The target is a 2Fe-2S iron-sulfur cluster binding domain-containing protein from Paraburkholderia elongata.

Target sequence, possibly one domain of the protein: MSNINPIENQPHAESVLADVQTVASLVLTTREGLTHRLEARPGLSVMEIIRDAGIDELLALCGGSCSCATCHVYIDPEFEGRLGRMSDDENDLLDAASNRKANSRLSCQLLFRDELEGLKVTIAQD

Starting minibinder sequence: DFLLYLLNNKEFKSSKMKQYGNIAKKYIKSKRKYRNGKSTGKKAYFFKRVLKRIVEKHPPYDKDIIFLRKILKILQ

Predicted starting complex, target first:
Amino acid sequence: MSNINPIENQPHAESVLADVQTVASLVLTTREGLTHRLEARPGLSVMEIIRDAGIDELLALCGGSCSCATCHVYIDPEFEGRLGRMSDDENDLLDAASNRKANSRLSCQLLFRDELEGLKVTIAQD
Amino acid sequence: DFLLYLLNNKEFKSSKMKQYGNIAKKYIKSKRKYRNGKSTGKKAYFFKRVLKRIVEKHPPYDKDIIFLRKILKILQ
Repeated sequence: MSNINPIENQPHAESVLADVQTVASLVLTTREGLTHRLEARPGLSVMEIIRDAGIDELLALCGGSCSCATCHVYIDPEFEGRLGRMSDDENDLLDAASNRKANSRLSCQLLFRDELEGLKVTIAQD
Repeated sequence: DFLLYLLNNKEFKSSKMKQYGNIAKKYIKSKRKYRNGKSTGKKAYFFKRVLKRIVEKHPPYDKDIIFLRKILKILQ
């Protein structure tokens, strides 16, 4: 019973092997142009993902179900065909924004799904 | 028409506050359609709720918020 120490000179298996457990993510660009890769779980709205990551510059006065005007983002056009349809209420609130673009959405209205893996999101300029 | 004139001539201190002003304009226009029998009032109720939440969630001493709260009060 003399060999009780494991070999500690091995490289970490986790660092060599690809992570078997994949975690969905989205890529957020802040108003200052900084990018963050955020963990994204299906079932959360894009607004909730951003707020849960501690990104305070996204105001979100609604609790995740209200169509407020404060969670405005731009979605990379690459994902346009994978987004849910914009409701009349969302369109009306975005129409009030002077910084609205063709790729504007309210992030509280976008429910994250696996087909949105790598979603590129920019917080709208104020 | 008079409230829209006031809103069109109001200088809001930021683009965000101007966006809130634009919501107030949509409230006025949608309420006019409802009062004229041209809508069910769903949009007017929606914009009223959004605007009320905005004024409740901002500092009450903010001049732009005070102005928007007065618009809400007049249209009650």

All structures and binding outcomes here are computed predictions, not laboratory measurements.

The first candidate makes two substitutions in the binder's second helix, Lys16→Asn and Lys26→Tyr. Lys16 only grazes the target's Asp126, while Lys26 lies against the target's Asp95 and Ala96 and forms a salt bridge with Asp95. The candidate is predicted to bind far worse, and it has no reliable bound pose. Removing two positive charges that face aspartates is a plausible cause, though the two effects cannot be separated. The starting design remains the parent, the design on which further substitutions are made.

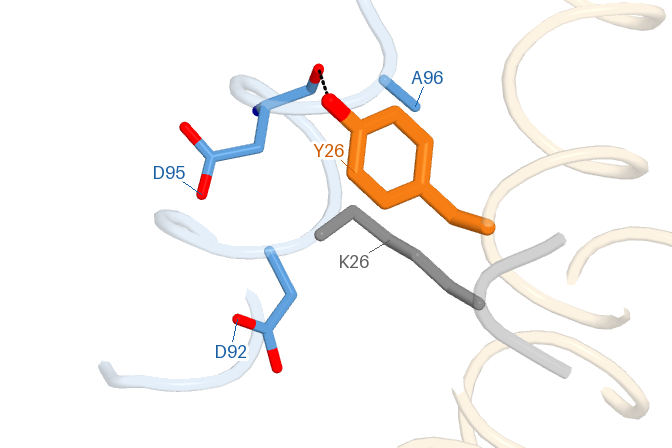
Lys26→Tyr is shown near the target's Asp92, Asp95 and Ala96, with the old side chain gray, the new one orange and target residues blue. Throughout, dashed lines are the polar contacts of just the one model drawn; the text goes by what most predictions agree on, which may be fewer bonds.

The next candidate pairs Ser15→Gly with Gln19→Phe on the same helix. Ser15 makes marginal contact with the target's Asp126. Gln19 hydrogen-bonds to the backbone of the target's Ala69 and rests on Ala96 and Ala97. Predicted affinity is essentially unchanged, so the parent stays. Gly15 has no lasting contact, and Phe19 covers the target's Cys68, Ala69, Ala96 and Ala97. The ring's wider nonpolar contact may offset the lost hydrogen bond, or a gain from it may be cancelled by glycine, which tends to weaken helices.

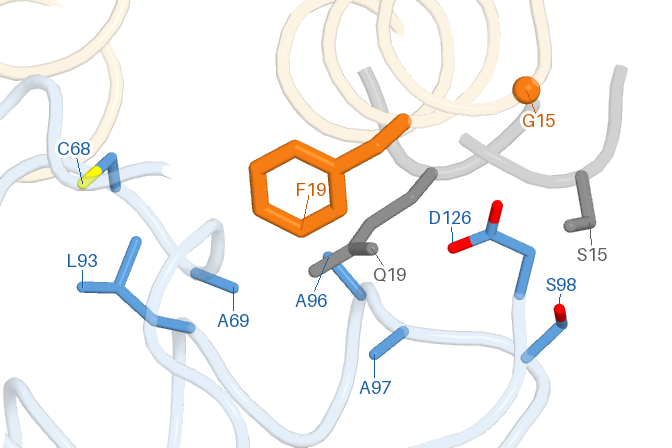
Gln19→Phe and Ser15→Gly are shown with target residues including Cys68, Ala69, Ala96, Ala97 and Asp126.

Gln19→Phe is then combined with Lys43→Arg in the binder's third helix. In the parent, Gln19 sits on the target's Ala69, Ala96 and Ala97, and Lys43 forms a salt bridge with the target's Asp92. Predicted affinity increases, and this candidate becomes the parent. Phe19 contacts the target's Cys68, Ala69, Leu93, Ala96 and Ala97, and the binder's Ile23 now meets Ala96 too. Arg43 lies against Asp88 and pairs with both Asp89 and Asp92. An aromatic ring suits a nonpolar patch, and arginine's broad guanidinium group can span neighboring carboxylates, so either substitution or both could be responsible.

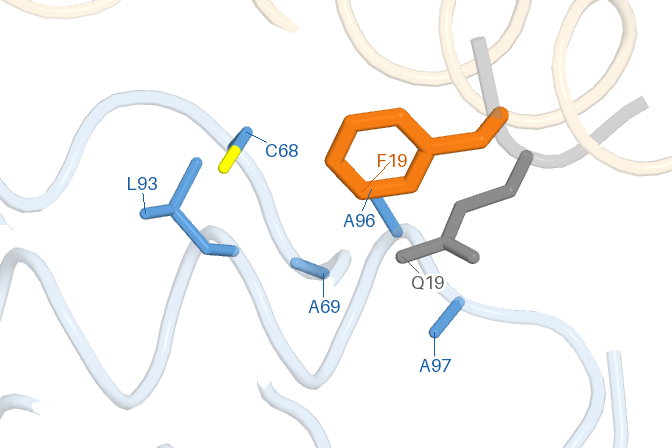
Gln19→Phe is shown among the target's Cys68, Ala69, Leu93, Ala96 and Ala97.

Phe19→Gln restores the original residue over the target's nonpolar patch, and it comes with Ser30→Ala, at a second-helix position with no lasting target contact. The pair is predicted to be severely damaging and is not kept. Gln19 reaches only the target's Ala96 and Ala97, leaving Cys68, Ala69 and Leu93, and the binder's Arg53 loses a hydrogen bond to the target's Ser65. Ala30 stays off the interface. Losing the ring is the likelier cause, although an effect of Ala30 cannot be excluded.

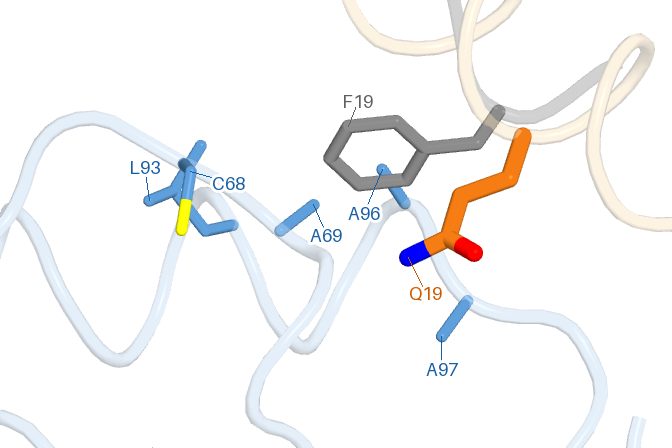
Phe19→Gln is shown beside the target's Cys68, Ala69, Leu93, Ala96 and Ala97.

Leu68→Ile alters a residue in the binder's fourth helix that makes no sustained contact with the target. The substitution is predicted to improve binding and is carried forward. Ile68 does not contact the target either, but the binder's Arg43 gains a hydrogen bond to the backbone of the target's Asp88. A small adjustment in how the binder's helices pack is possible, but the contacts do not explain how the gain arises.

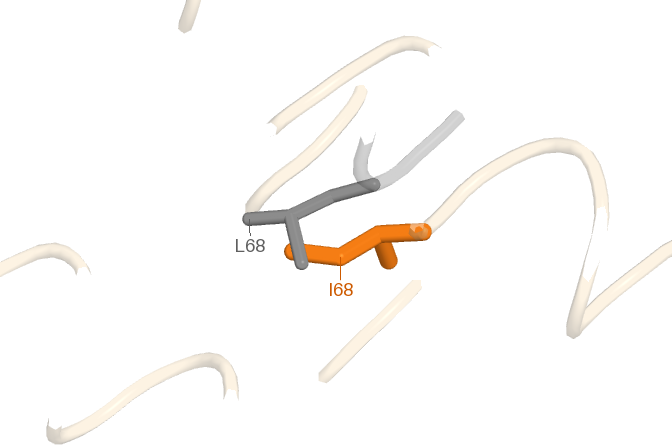
Leu68→Ile is shown in the binder, with no target residue close enough to be drawn.

Lys26→Arg keeps the positive charge at a second-helix position where, in this parent, lysine forms salt bridges with the target's Asp92 and Asp95 and lies against Asp95 and Ala96. Predicted affinity decreases sharply, and Lys26 is retained. Arg26 still touches Asp95 and hydrogen-bonds to its backbone, but the salt bridges are gone, as is the bond from the binder's Arg43 to the target's Asp88 backbone. Charge alone appears insufficient here: the longer side chain probably cannot place its tip by the carboxylates as lysine does.

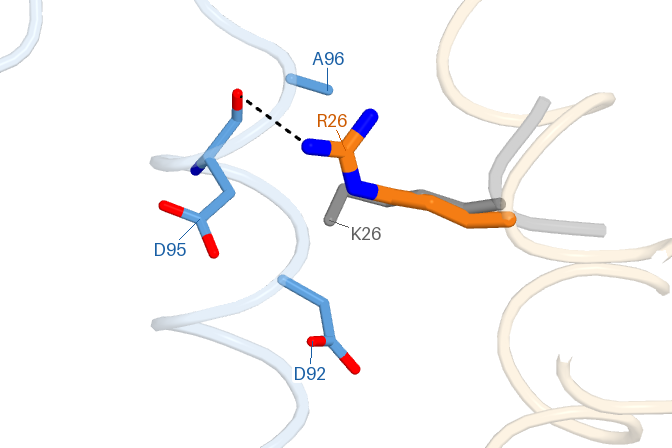
Lys26→Arg is shown next to the target's Asp92, Asp95 and Ala96.

One helical turn earlier, Asn22→Leu replaces a binder residue that rests on the target's Ala96 and hydrogen-bonds to its backbone. This is predicted to impair binding greatly, and the parent is unchanged. No dependable complex is modelled, so there are no new contacts to inspect. Leucine is similar in size to asparagine but nonpolar, and its branched end may be a poor neighbor for the polar backbone where the target's helix ends.

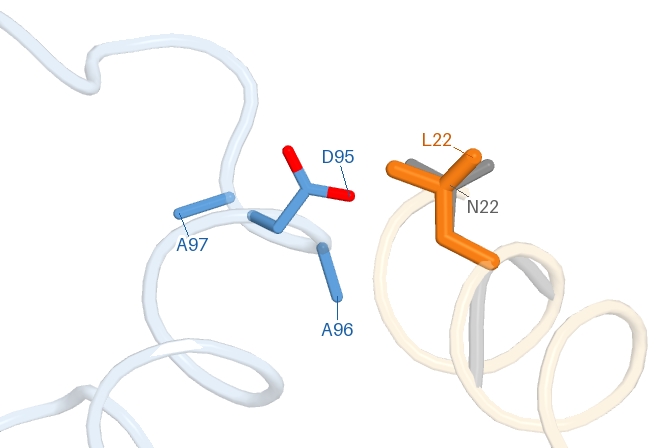
Asn22→Leu is overlaid on the parent's pose, with the target's Asp95, Ala96 and Ala97.

In the binder's third helix, Phe47→Lys puts a positive charge where an aromatic ring lies against the target's Asp92. The substitution is expected to hurt badly and is dropped. The candidate does not settle into a well-defined pose on the target. Although lysine might seem a natural partner for aspartate, the ring probably supplies a broad packing surface, and perhaps support for the binder's own fold, that a flexible charged chain cannot.

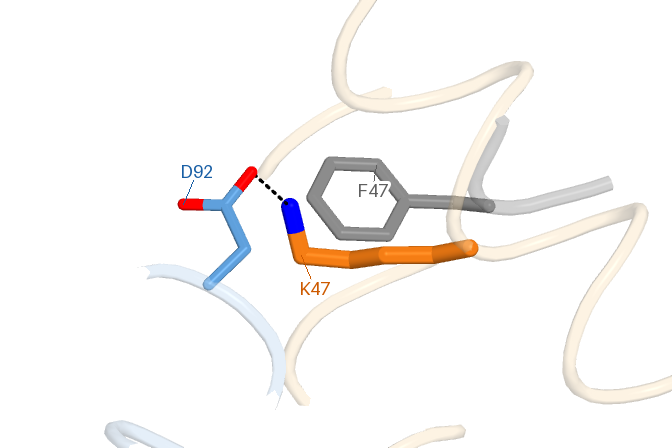
Phe47→Lys is shown beside the target's Asp92.

Lys42→Glu reverses the charge of a third-helix residue that adjoins the binder's Arg43 and has no persistent target contact. It is predicted to be advantageous, and the candidate becomes the parent. Glu42 sits near the target's Asp89, a pairing of like charges that would ordinarily be unfavorable, while the binder's Lys26 now also packs against the target's Asp92. These contacts do not readily account for the gain. Glutamate may steady the helix by easing repulsion among the binder's many lysines and arginines.

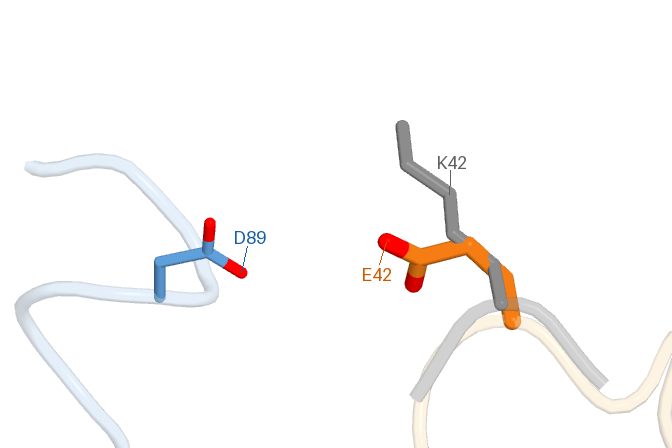
Lys42→Glu is shown near the target's Asp89.

Arg43→Lys returns that binder position to its starting residue. Arg43 forms salt bridges with the target's Asp89 and Asp92, lies against Asp88 and hydrogen-bonds to its backbone. With lysine, the design is predicted to bind much worse, so arginine stays. Lys43 engages only Asp92, and the binder's Lys26 loses its own hold on that aspartate. Since this substitution is made alone, it shows that the predictions depend on Arg43, probably because a guanidinium group can serve several acceptors across this acidic stretch better than a single amine.

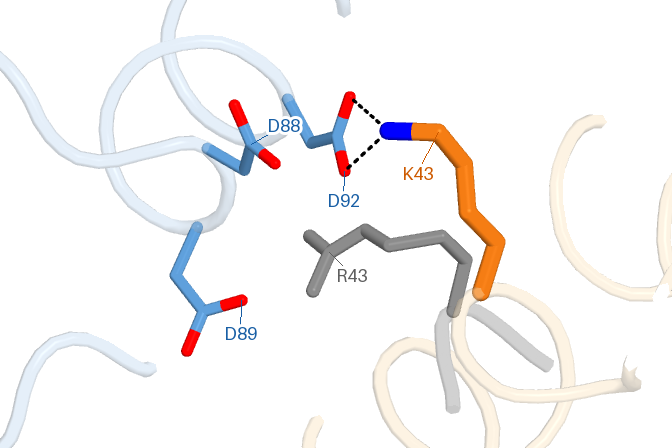
Arg43→Lys is shown with the target's Asp88, Asp89 and Asp92.

Another candidate changes two binder phenylalanines, with Phe19→Tyr and Phe46→Leu. Phe19 covers the target's Cys68, Ala69, Leu93, Ala96 and Ala97, and Phe46, on the third helix, lies on Asp89 and Leu93. Predicted affinity decreases steeply, and neither substitution is kept. The binder shifts on the target, neither Tyr19 nor Leu46 holds a contact, and its Lys26 comes away from the target's Asp92. The added hydroxyl may not fit the nonpolar patch, or leucine may be too small to replace a ring; this candidate cannot tell them apart.

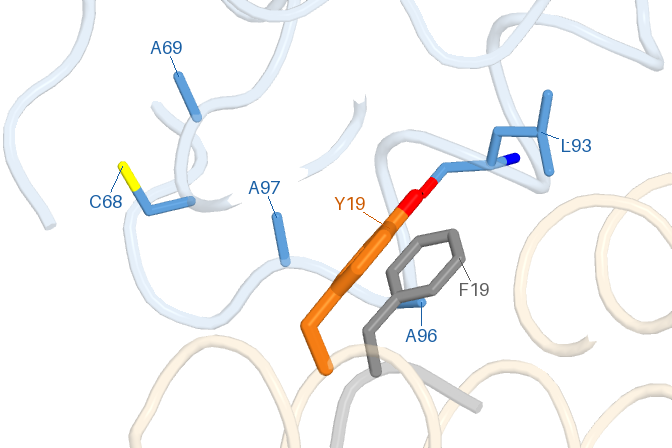
Phe19→Tyr is shown with the target's Cys68, Ala69, Leu93, Ala96 and Ala97.

Phe19→Thr, made alone, puts a small polar residue in place of the binder ring that covers that same patch. It is predicted to be highly damaging, and the parent keeps Phe19. Thr19 touches the target's Ala96 and Ala97 but falls short of Cys68, Ala69 and Leu93. The binder's Lys26 also lets go of the target's Asp92, and Arg43 loses its bond to the Asp88 backbone. The pattern resembles that of the return to glutamine, suggesting that a large nonpolar group is needed to span the patch and seat the neighboring side chains.

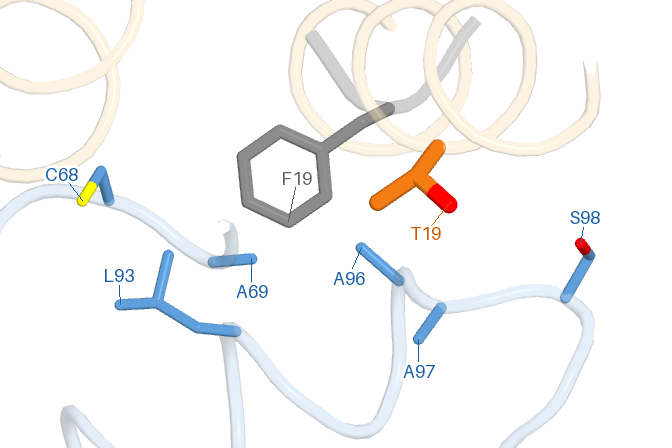
Phe19→Thr is shown with the target's Cys68, Ala69, Leu93, Ala96, Ala97 and Ser98.

Asn22→Lys revisits the binder residue that touches the target's Ala96 and hydrogen-bonds to its backbone. The substitution is predicted to be tolerated, with no clear gain or loss, and the parent retains Asn22. Lys22 still lies on Ala96 but makes no hydrogen bond there. That bond therefore seems dispensable, and its loss alone is unlikely to explain the leucine result. The position may simply need a polar end group, with lysine's flexibility and charge perhaps compensating on this acidic surface.

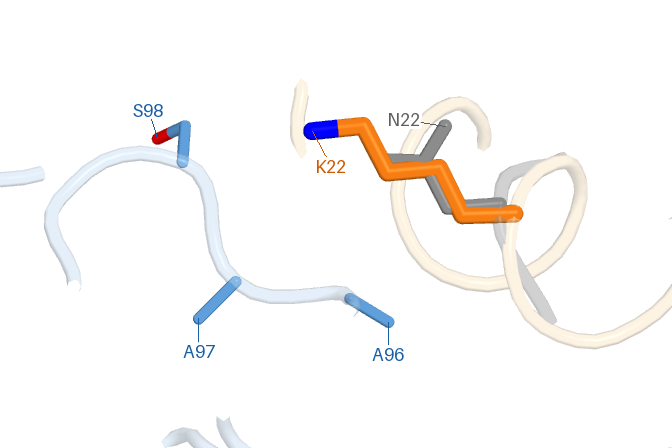
Asn22→Lys is shown beside the target's Ala96, Ala97 and Ser98.

Glu42→Asp and Arg53→His both shorten side chains on the binder's third helix. Glu42 lies near the target's Asp89, and Arg53 hydrogen-bonds to Ser65 and Ser67 in the target's cysteine-rich loop. Together they are expected to hurt binding substantially, and both are discarded. Asp42 has no regular target contact, His53 touches Ser67 without either hydrogen bond, and the binder's Lys26 loses its salt bridge to the target's Asp92. Histidine probably lacks the reach to bond with the serines, but aspartate is a poorer helix former than glutamate and may share the blame.

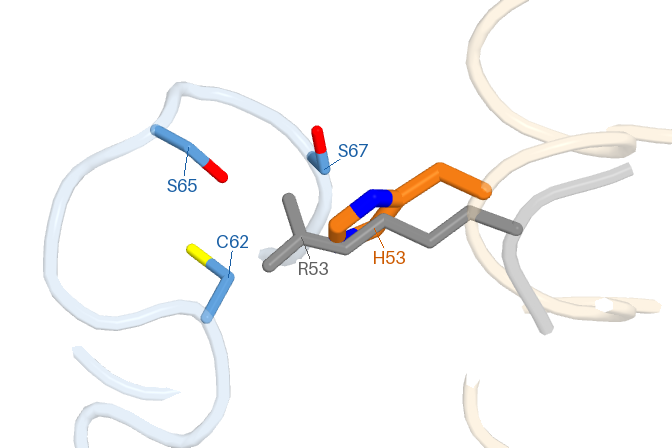
Arg53→His is shown near the target's Cys62, Ser65 and Ser67.

Phe46→Ala removes the binder ring that rests on the target's Asp89 and Leu93. The candidate is predicted to bind far worse and does not replace the parent. Its placement on the target is too uncertain for contacts to be assigned. A methyl group would leave a gap over Leu93, so the ring likely provides essential nonpolar packing. This fits the earlier result with Leu46, though that substitution was not made alone.

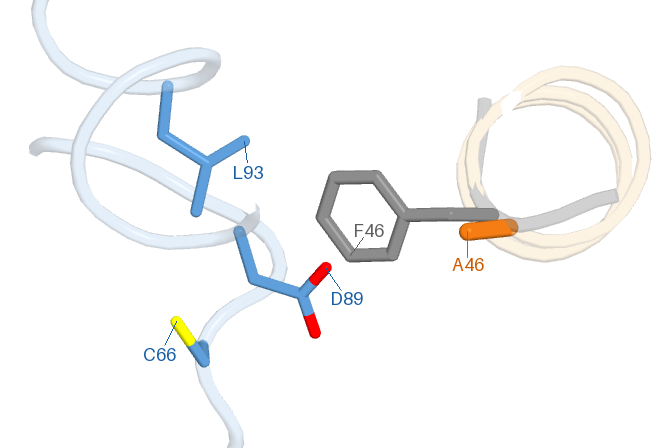
Phe46→Ala is superimposed on the parent's pose, with the target's Cys66, Asp89 and Leu93.

Phe47→Glu places a negative charge where the binder's adjacent ring meets the target's Asp92. Predicted affinity decreases drastically, and Phe47 is kept. As with lysine at this position, no trustworthy pose emerges. Repulsion from Asp92 could contribute, but because both charges fare so poorly, the simpler inference is that the position needs the bulk and nonpolar surface of the ring.

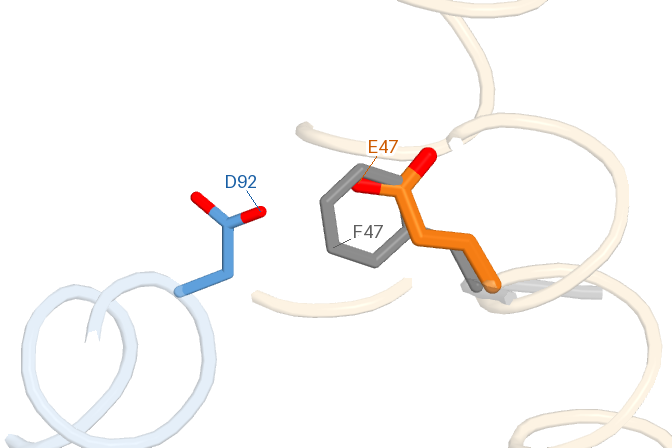
Phe47→Glu is laid onto the parent's pose, beside the target's Asp92.

Tyr20→Phe removes the hydroxyl from a second-helix binder residue that just brushes the target's Ser67 and Cys68. This is predicted to impair binding, though less severely than the other losses, and the parent stands. Phe20 makes no consistent contact with the target. The hydroxyl may offer a weak polar interaction with the loop, but the original contact is too faint to explain the result firmly.

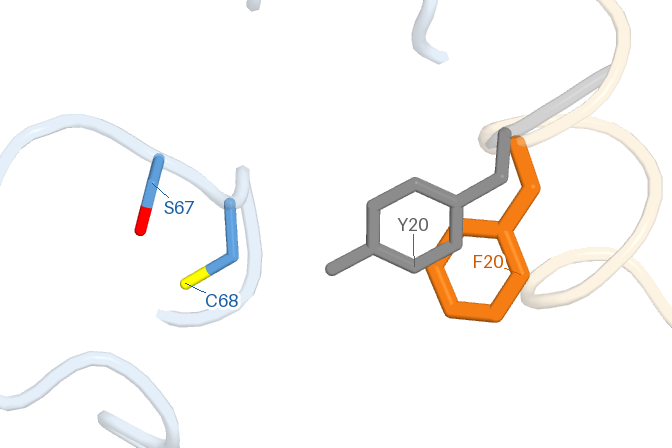
Tyr20→Phe is shown near the target's Ser67 and Cys68.

The best design overall carries Gln19→Phe, Lys42→Glu, Lys43→Arg and Leu68→Ile. It is predicted to bind far better than the starting design, and its interface is modelled with confidence.

Final sequence: DFLLYLLNNKEFKSSKMKFYGNIAKKYIKSKRKYRNGKSTGERAYFFKRVLKRIVEKHPPYDKDIIFIRKILKILQ

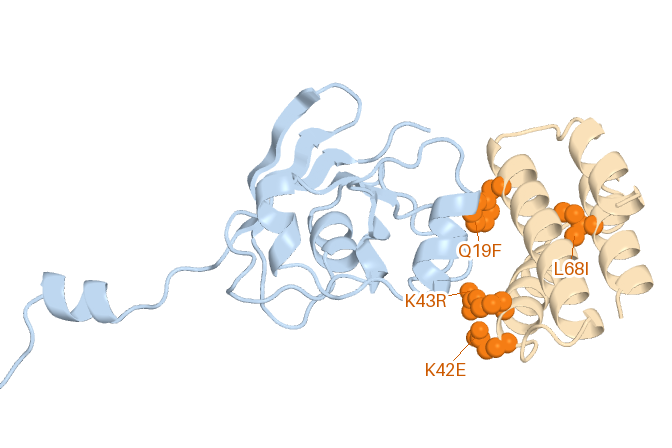
The whole final complex is shown with the target pale blue, the binder pale orange and the side chains that differ from the start as orange spheres.

Against this target, the predictions favor a binder whose second and third helices combine aromatic packing with well-placed positive charges. The binder's Phe19 spans the target's Cys68, Ala69, Leu93, Ala96 and Ala97, its Phe46 covers Asp89 and Leu93, and its Phe47 lies on Asp92. The target's acidic helix favors a particular basic residue at each of two binder positions: arginine at 43, for Asp88, Asp89 and Asp92, and lysine at 26, for Asp92 and Asp95.

Around this core, the predictions favor a polar residue, asparagine or lysine, at binder position 22, and tyrosine over phenylalanine at 20. The binder's Arg53 bonds to the target's Ser65 and Ser67 and is worth keeping, though it was never changed alone. The binder's Glu42 and Ile68 are also favored, for reasons the contacts leave unclear.

The binder changes to avoid, on these predictions, are small or polar residues at 19, alanine at 46, either charge at 47, leucine at 22, and exchanging lysine and arginine at 26 or 43.